Biochemist: The target is a putative thioesterase from Sutterellaceae.

Target sequence: MGKVFKKSCMIRFAHCDPAGIVFHPNFFVLFNGLTEDWFREGMQLPWEDMSTKNVLIPVVSVQSDFFKPFHIGDVGELRLWVSHIGNSSFTVEIEFYKGDALHVKCREVMVCIDSENRKSTPIPSILREKMQEFLIEP

Starting binder: SSPFFFFYEEGGEARFEAFQDLFREHDLHFVDPFRLEMHQRGPDDWTIVVDTPEKRYTLDADGNLRIRRR

Predicted complex (target, then binder):
Amino acid sequence: MGKVFKKSCMIRFAHCDPAGIVFHPNFFVLFNGLTEDWFREGMQLPWEDMSTKNVLIPVVSVQSDFFKPFHIGDVGELRLWVSHIGNSSFTVEIEFYKGDALHVKCREVMVCIDSENRKSTPIPSILREKMQEFLIEP
Amino acid sequence: SSPFFFFYEEGGEARFEAFQDLFREHDLHFVDPFRLEMHQRGPDDWTIVVDTPEKRYTLDADGNLRIRRR
Repeated sequence: MGKVFKKSCMIRFAHCDPAGIVFHPNFFVLFNGLTEDWFREGMQLPWEDMSTKNVLIPVVSVQSDFFKPFHIGDVGELRLWVSHIGNSSFTVEIEFYKGDALHVKCREVMVCIDSENRKSTPIPSILREKMQEFLIEP
Repeated sequence: SSPFFFFYEEGGEARFEAFQDLFREHDLHFVDPFRLEMHQRGPDDWTIVVDTPEKRYTLDADGNLRIRRR
């Protein structure tokens, strides 16, 4: 069974609206940071090294379920794994827990594109190899 | 701009701001639970859909917002 990448995450004032509840678009800032941490710490492929290889990896599809809110000062656990690996695209599953309760679930499809011509390109072999370690098919 | 967020390098900041503005303009500090979906085919070709128990909101890259009862 594949690995799940995990990070503790504290909700900060900057993430919240004036009522102290996370402003929902800002979850995607947190998820982007989680993805960067996964590349660096989980796969030993720092984002800056991928960028210098003329490959961009934009998110082209998102489905996010917001079940319960997060408040300023909450500490949660972000969890990330890969559910599908295609030729040029892959699917990442993200869950954000507070204790044992799932608060937010997010599925993202990412596509490798050539930075010069902006066309899709096969997933680089080193990235494909590393992602396999986190693959958990439904 | 980040290559992992759903916006391309050029113009990504403006597109993220438009996404935030959907929530602000319509007083969309939603009460959980709800679902958000986004599909992006290019920097000027994207759609965001928010499904609450009561309403479905659709915003496209041209700034058109549609609201339908569910």

Structural biologist: All the structures and binding outcomes here are computational predictions, and none has been measured.

Biochemist: What does H26N do in the binder's helix?

Structural biologist: It scores above the starting design and is carried forward. Neither histidine nor the smaller asparagine makes steady contact with the target, so the contacts don't explain the gain.

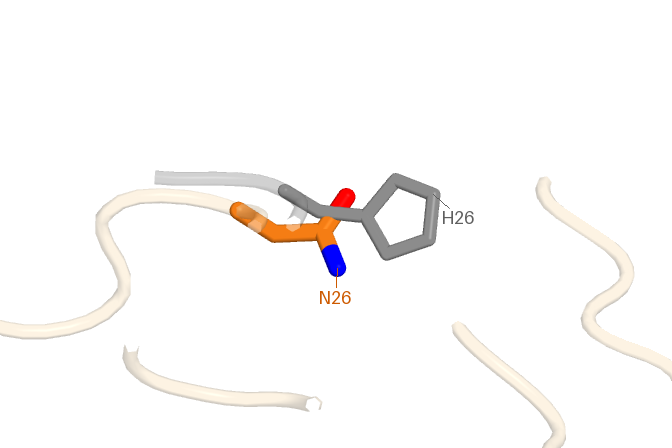
H26N, with no target residue near enough to draw; close-ups show old side chains in gray, new ones in orange and target residues in blue. Throughout, dashed lines are the polar contacts of just the one model drawn; the text goes by what most predictions agree on, which may be fewer bonds.

Biochemist: What about F30V+E37K, in the binder's loop after the helix and its first strand?

Structural biologist: The pair scores level with the best design so far and is set aside. F30 rests against the target's I21, which the smaller valine only grazes. K37 reverses a charge and lies against the target's Q63, which glutamate hardly reaches. Their separate effects are unknown.

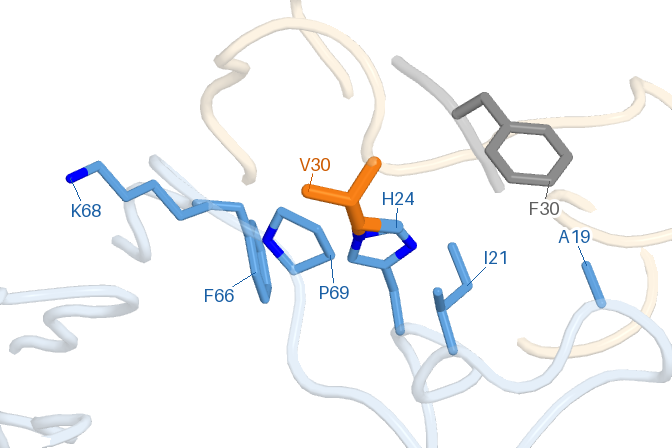
F30V near the target's I21 and H24.

Biochemist: And D32A, in that same loop?

Structural biologist: The score holds steady, so aspartate stays. Alanine gives up a hydrogen bond to the target's H24 but keeps touching P69 and adds contact with F66, F67 and K68. The new packing may offset the lost bond.

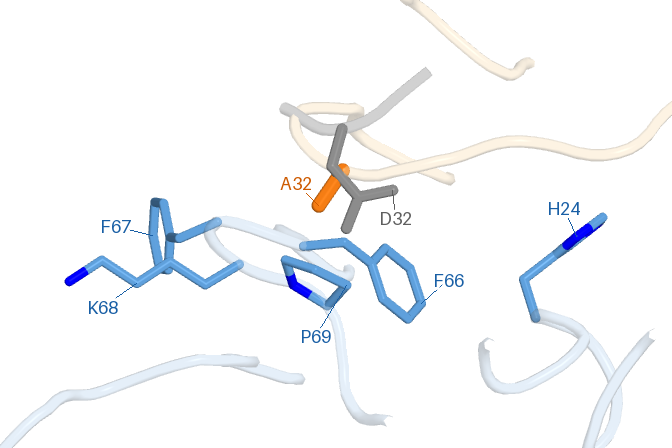
D32A beside the target's H24 and F66 through P69.

Biochemist: How does F19L fare in the helix?

Structural biologist: It ties with the best design so far and isn't kept. Leucine covers the target's P25 and F28 just as phenylalanine does, suggesting that this greasy patch doesn't require an aromatic partner.

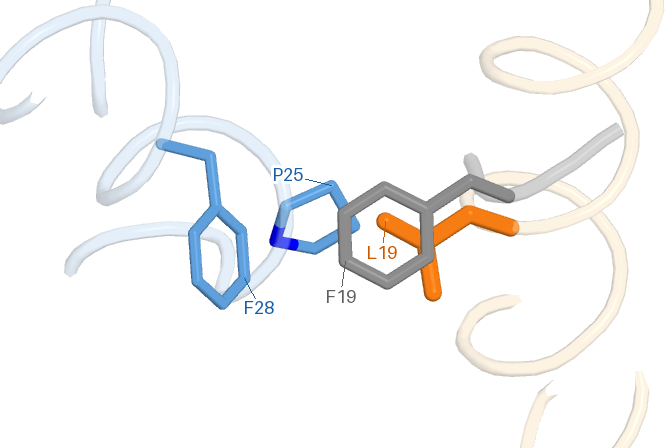
F19L against the target's P25 and F28.

Biochemist: What happens with L36H+E37H, neighbours on the strand?

Structural biologist: That variant scores far below the best design so far. L36 lies against the target's F28 and F66. H36 keeps those contacts and the backbone bond to S64, and hydrogen-bonds to H24 as the binder's D32 lets go of it. H37 touches the target's Q63. Placing a polar ring among phenylalanines may be costly, but either mutation could be responsible.

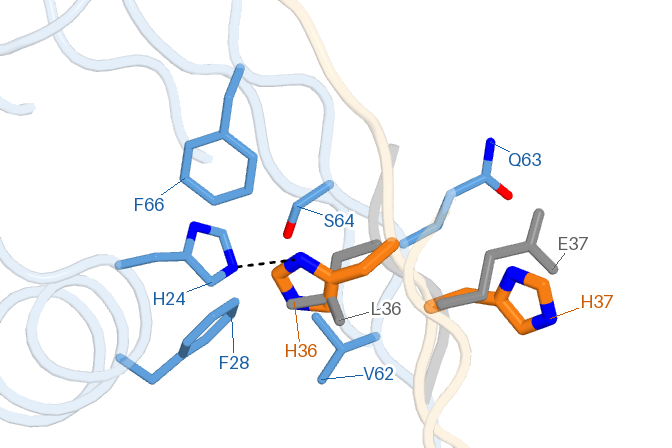
L36H+E37H near the target's H24, F28, Q63 and F66.

Biochemist: What about P3A, in the binder's N-terminal loop?

Structural biologist: There's no real change in score, and proline remains. P3 leans on the target's W47, whereas alanine hydrogen-bonds to N32 through its backbone, using an amide hydrogen that proline lacks. The binder's F4 also leaves the target's T35, F39 and W47, so this loop seems to have several comparable arrangements.

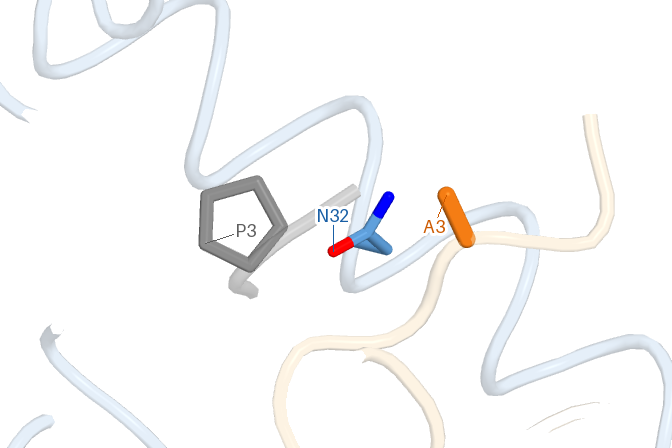
P3A by the target's N32, with the old binder laid onto the new pose.

Biochemist: And M38I, back on the strand?

Structural biologist: It comes out even and isn't adopted. Isoleucine loses methionine's reach to the target's F28 but preserves both the packing and the backbone hydrogen bond with V62. That strand pairing probably matters more than the extra reach.

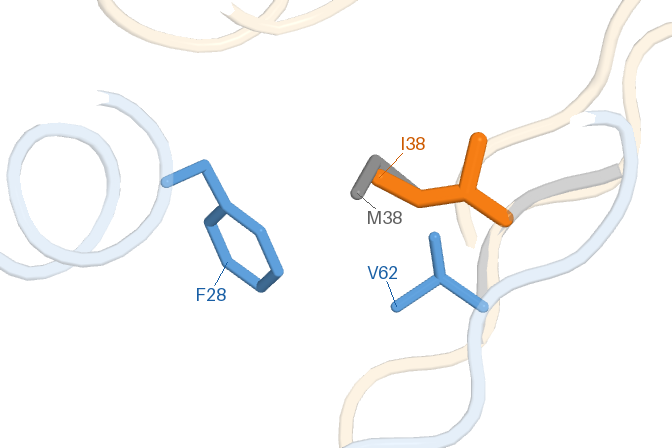
M38I near the target's F28 and V62.

Biochemist: How about E9S+Q40V, in the N-terminal loop and the strand?

Structural biologist: This variant scores above the best design so far, and both mutations are carried forward. E9 has no steady partner in the preceding design, while the small serine settles against the target's P58. V40 gives up glutamine's hydrogen bond to the target's V59 backbone but still pairs with and presses against V60. Valine generally suits strands and hydrophobic neighbours.

Meanwhile, the binder's F5 replaces F4 against the target's T35, F39 and I57. Neither mutation can be credited alone.

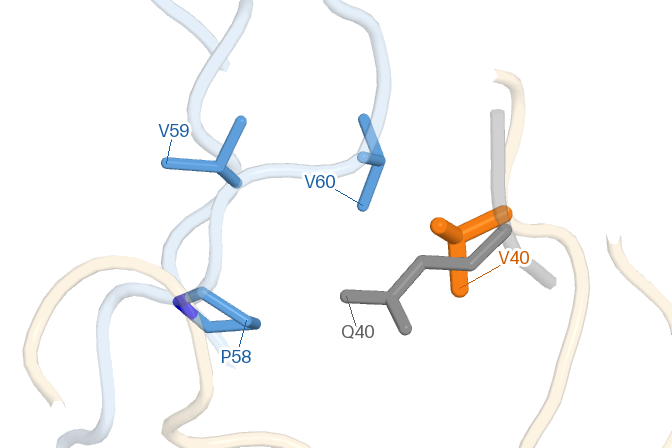
Q40V alongside the target's P58, V59 and V60.

Biochemist: What does F30W do in the loop after the helix?

Structural biologist: It scores below the best design so far. Phenylalanine now only brushes the target's I21 and H24, and tryptophan lies against A19 instead. The binder's H29 loses its hydrogen bond to the target's D17, so the larger ring may disturb the loop.

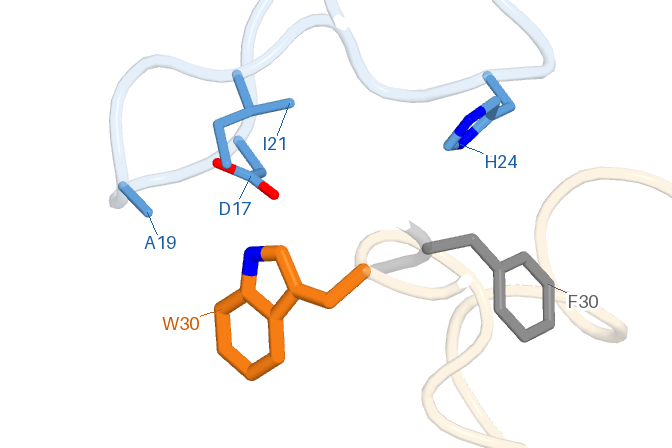
F30W near the target's D17, A19, I21 and H24.

Biochemist: And F19Y+F23W, both in the binder's helix?

Structural biologist: Together they score below the best design so far. Y19 still meets the target's P25 and F28, and W23 still meets the target's F23, H24 and P25. The added hydroxyl or extra bulk may fit poorly, though these unchanged partners don't reveal the cause.

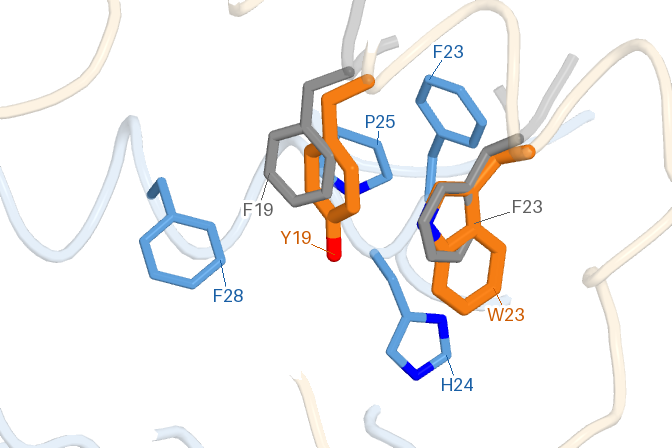
F19Y+F23W against the target's F23, H24, P25 and F28.

Biochemist: What about F5Y, near the binder's N-terminus?

Structural biologist: It scores about the same, so phenylalanine is retained. F5 nestles among the target's T35, F39, W47, I57 and M110, while tyrosine merely skims N32. Its hydroxyl may suit that largely hydrophobic pocket poorly, but the unchanged score suggests that filling the pocket from this position is optional.

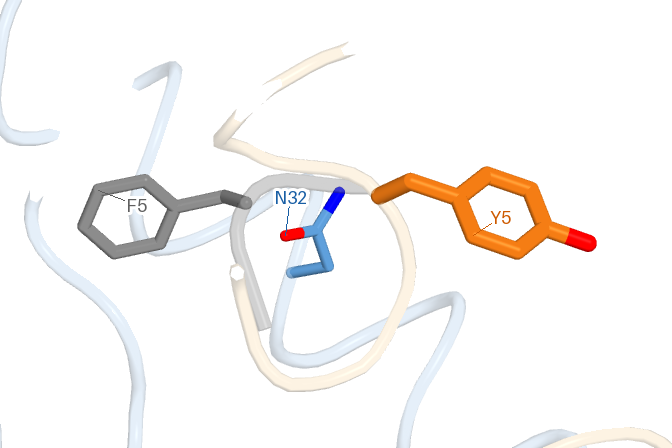
F5Y near the target's N32, with the old binder laid onto the new pose.

Biochemist: How does F5R+D32N compare, with a mutation in each of those loops?

Structural biologist: It lands below the best design so far. Charged arginine sits outside the pocket, scarcely touching the target's N32 and E36. At binder position 32, aspartate and asparagine both make only glancing contacts around the target's F66. Since F5Y also vacates the pocket, that loss alone is an unlikely explanation. The altered charges may contribute.

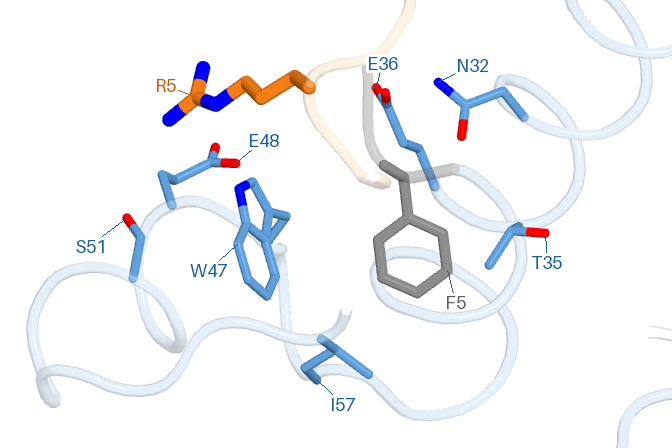
F5R near the target's N32, E36 and W47.

Biochemist: What happens with Q20D in the helix?

Structural biologist: The score falls far below the best design so far. Glutamine spans the target's F23 and P25, but the shorter aspartate reaches only F23. The binder's H29 also loses its hydrogen bond to the target's D17. Aspartate is a poor helix former, and its charge may be unwelcome against these nonpolar rings.

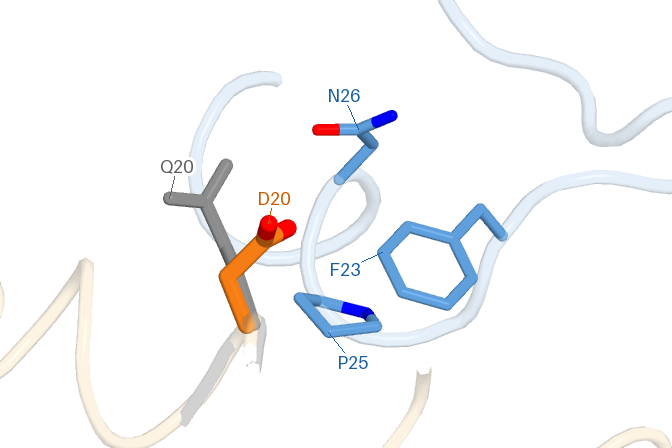
Q20D beside the target's F23, P25 and N26.

Biochemist: And R35L on the strand?

Structural biologist: That scores far below the best design so far. Arginine lies along the target's Q63 and forms a salt bridge with D65. Leucine keeps the Q63 contact but cannot pair with a charge. The missing bridge is the likeliest cause, although the binder's N-terminal loop also rearranges.

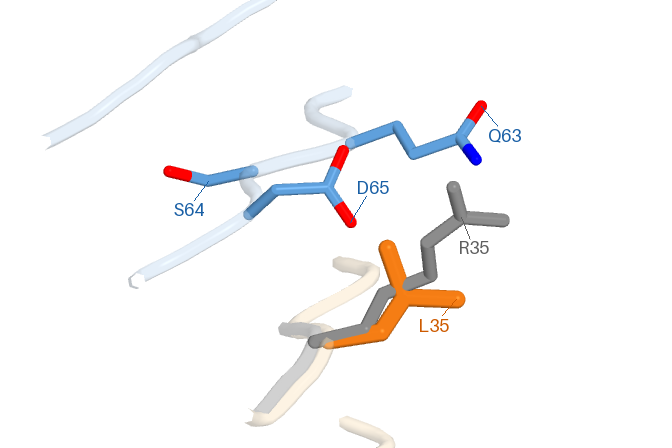
R35L opposite the target's Q63, S64 and D65.

Biochemist: What about F7K+L36Q, in the N-terminal loop and the strand?

Structural biologist: This pair scores far below the best design so far. The prediction can't place the binder reliably, so there are no new contacts to interpret. Beforehand, F7 hardly touches the target's N32, while L36 sits against F28 and S64. Both variants with a polar residue at binder position 36 fare badly, which points toward a hydrophobic preference, but each carries another mutation.

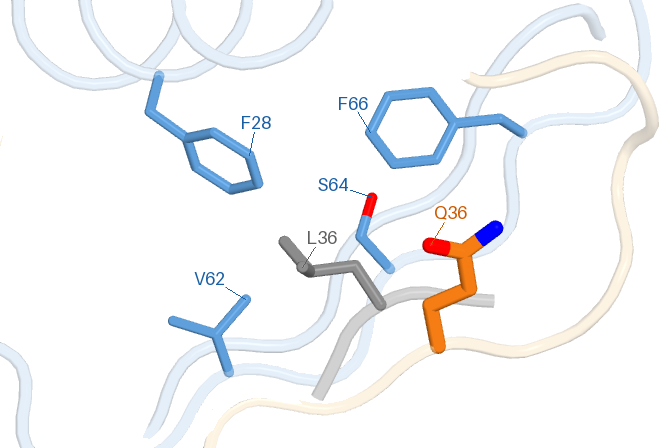
L36Q near the target's F28, S64 and F66, with the variant laid onto the earlier design's pose.

Biochemist: How does F5M+F23K do, in the binder's N-terminal loop and helix?

Structural biologist: It scores below the best design so far. Of F5's partners, methionine retains only the target's W47. The binder's F23 covers the target's F23, H24 and P25, whereas lysine just grazes F23. The binder's F16 also loses the target's V29, and F19 loses P25 and F28. I suspect the charged lysine loosens the helix's hydrophobic face, though its effect isn't isolated.

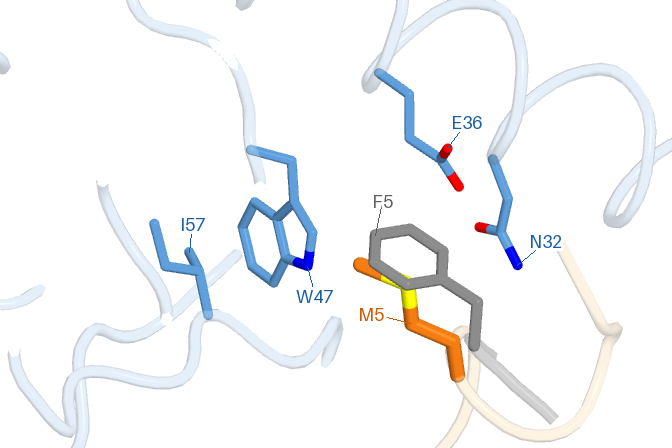
F5M near the target's W47 and I57, with the old binder laid onto the new pose.

Biochemist: And E37S on the strand?

Structural biologist: Its score is below the best design so far. Glutamate and serine both have only faint contact with the target's V62 and Q63, so the local contacts offer no explanation. Charge alone seems an unlikely reason, since the variant containing E37K holds level.

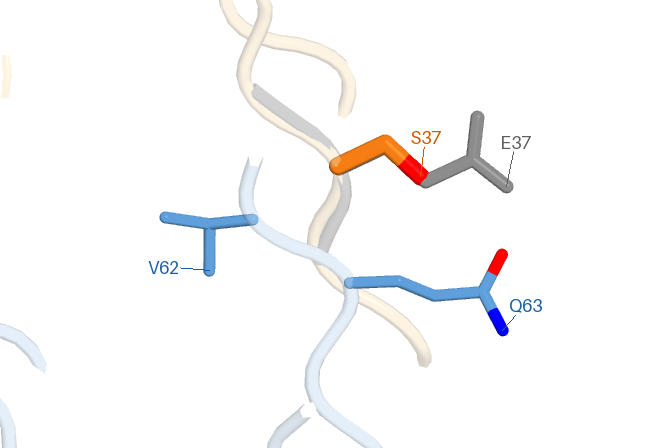
E37S near the target's V62 and Q63.

Biochemist: Which design is best overall?

Structural biologist: H26N+E9S+Q40V, which scores far above the start and has a confidently predicted interface.

Final binder: SSPFFFFYSEGGEARFEAFQDLFRENDLHFVDPFRLEMHVRGPDDWTIVVDTPEKRYTLDADGNLRIRRR

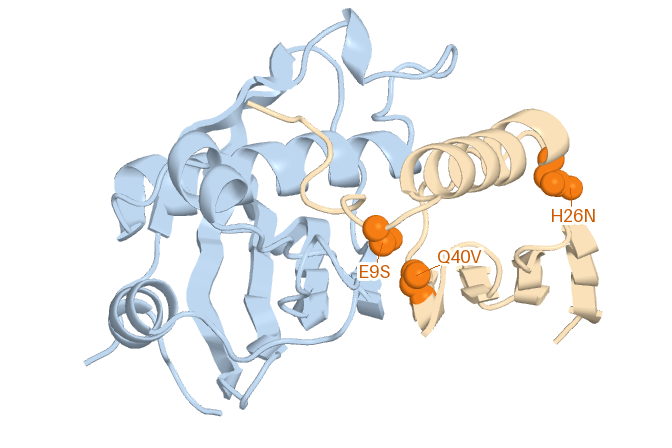
The final complex, with the target in pale blue, the binder in pale orange and side chains that differ from the start as orange spheres.

Biochemist: So what does this target want from a binder?

Structural biologist: The predictions favor a strand whose F34, L36, M38 and V40 pair through their backbones with the target's F66, S64, V62 and V60. Hydrophobic side chains suit these positions, with isoleucine acceptable at 38, and R35 supplies a positive charge opposite the target's D65.

They also favor a helix presenting F16, F19, Q20 and F23 to the target's F23, P25, F28 and V29. That face is mostly nonpolar, with leucine tolerated at 19 and glutamine preferred over aspartate at 20. Away from steady contact, the binder's position 26 does better with asparagine than histidine. S9 beside the target's P58 is favored together with V40, while F5 fills a hydrophobic pocket but appears replaceable by tyrosine.

The predictions argue most clearly against Q20D and R35L, and also against F30W and E37S. On the less certain evidence of paired mutations, they discourage polar residues at binder position 36, charge at 5 or 23, and enlarging the rings at 19 and 23 together.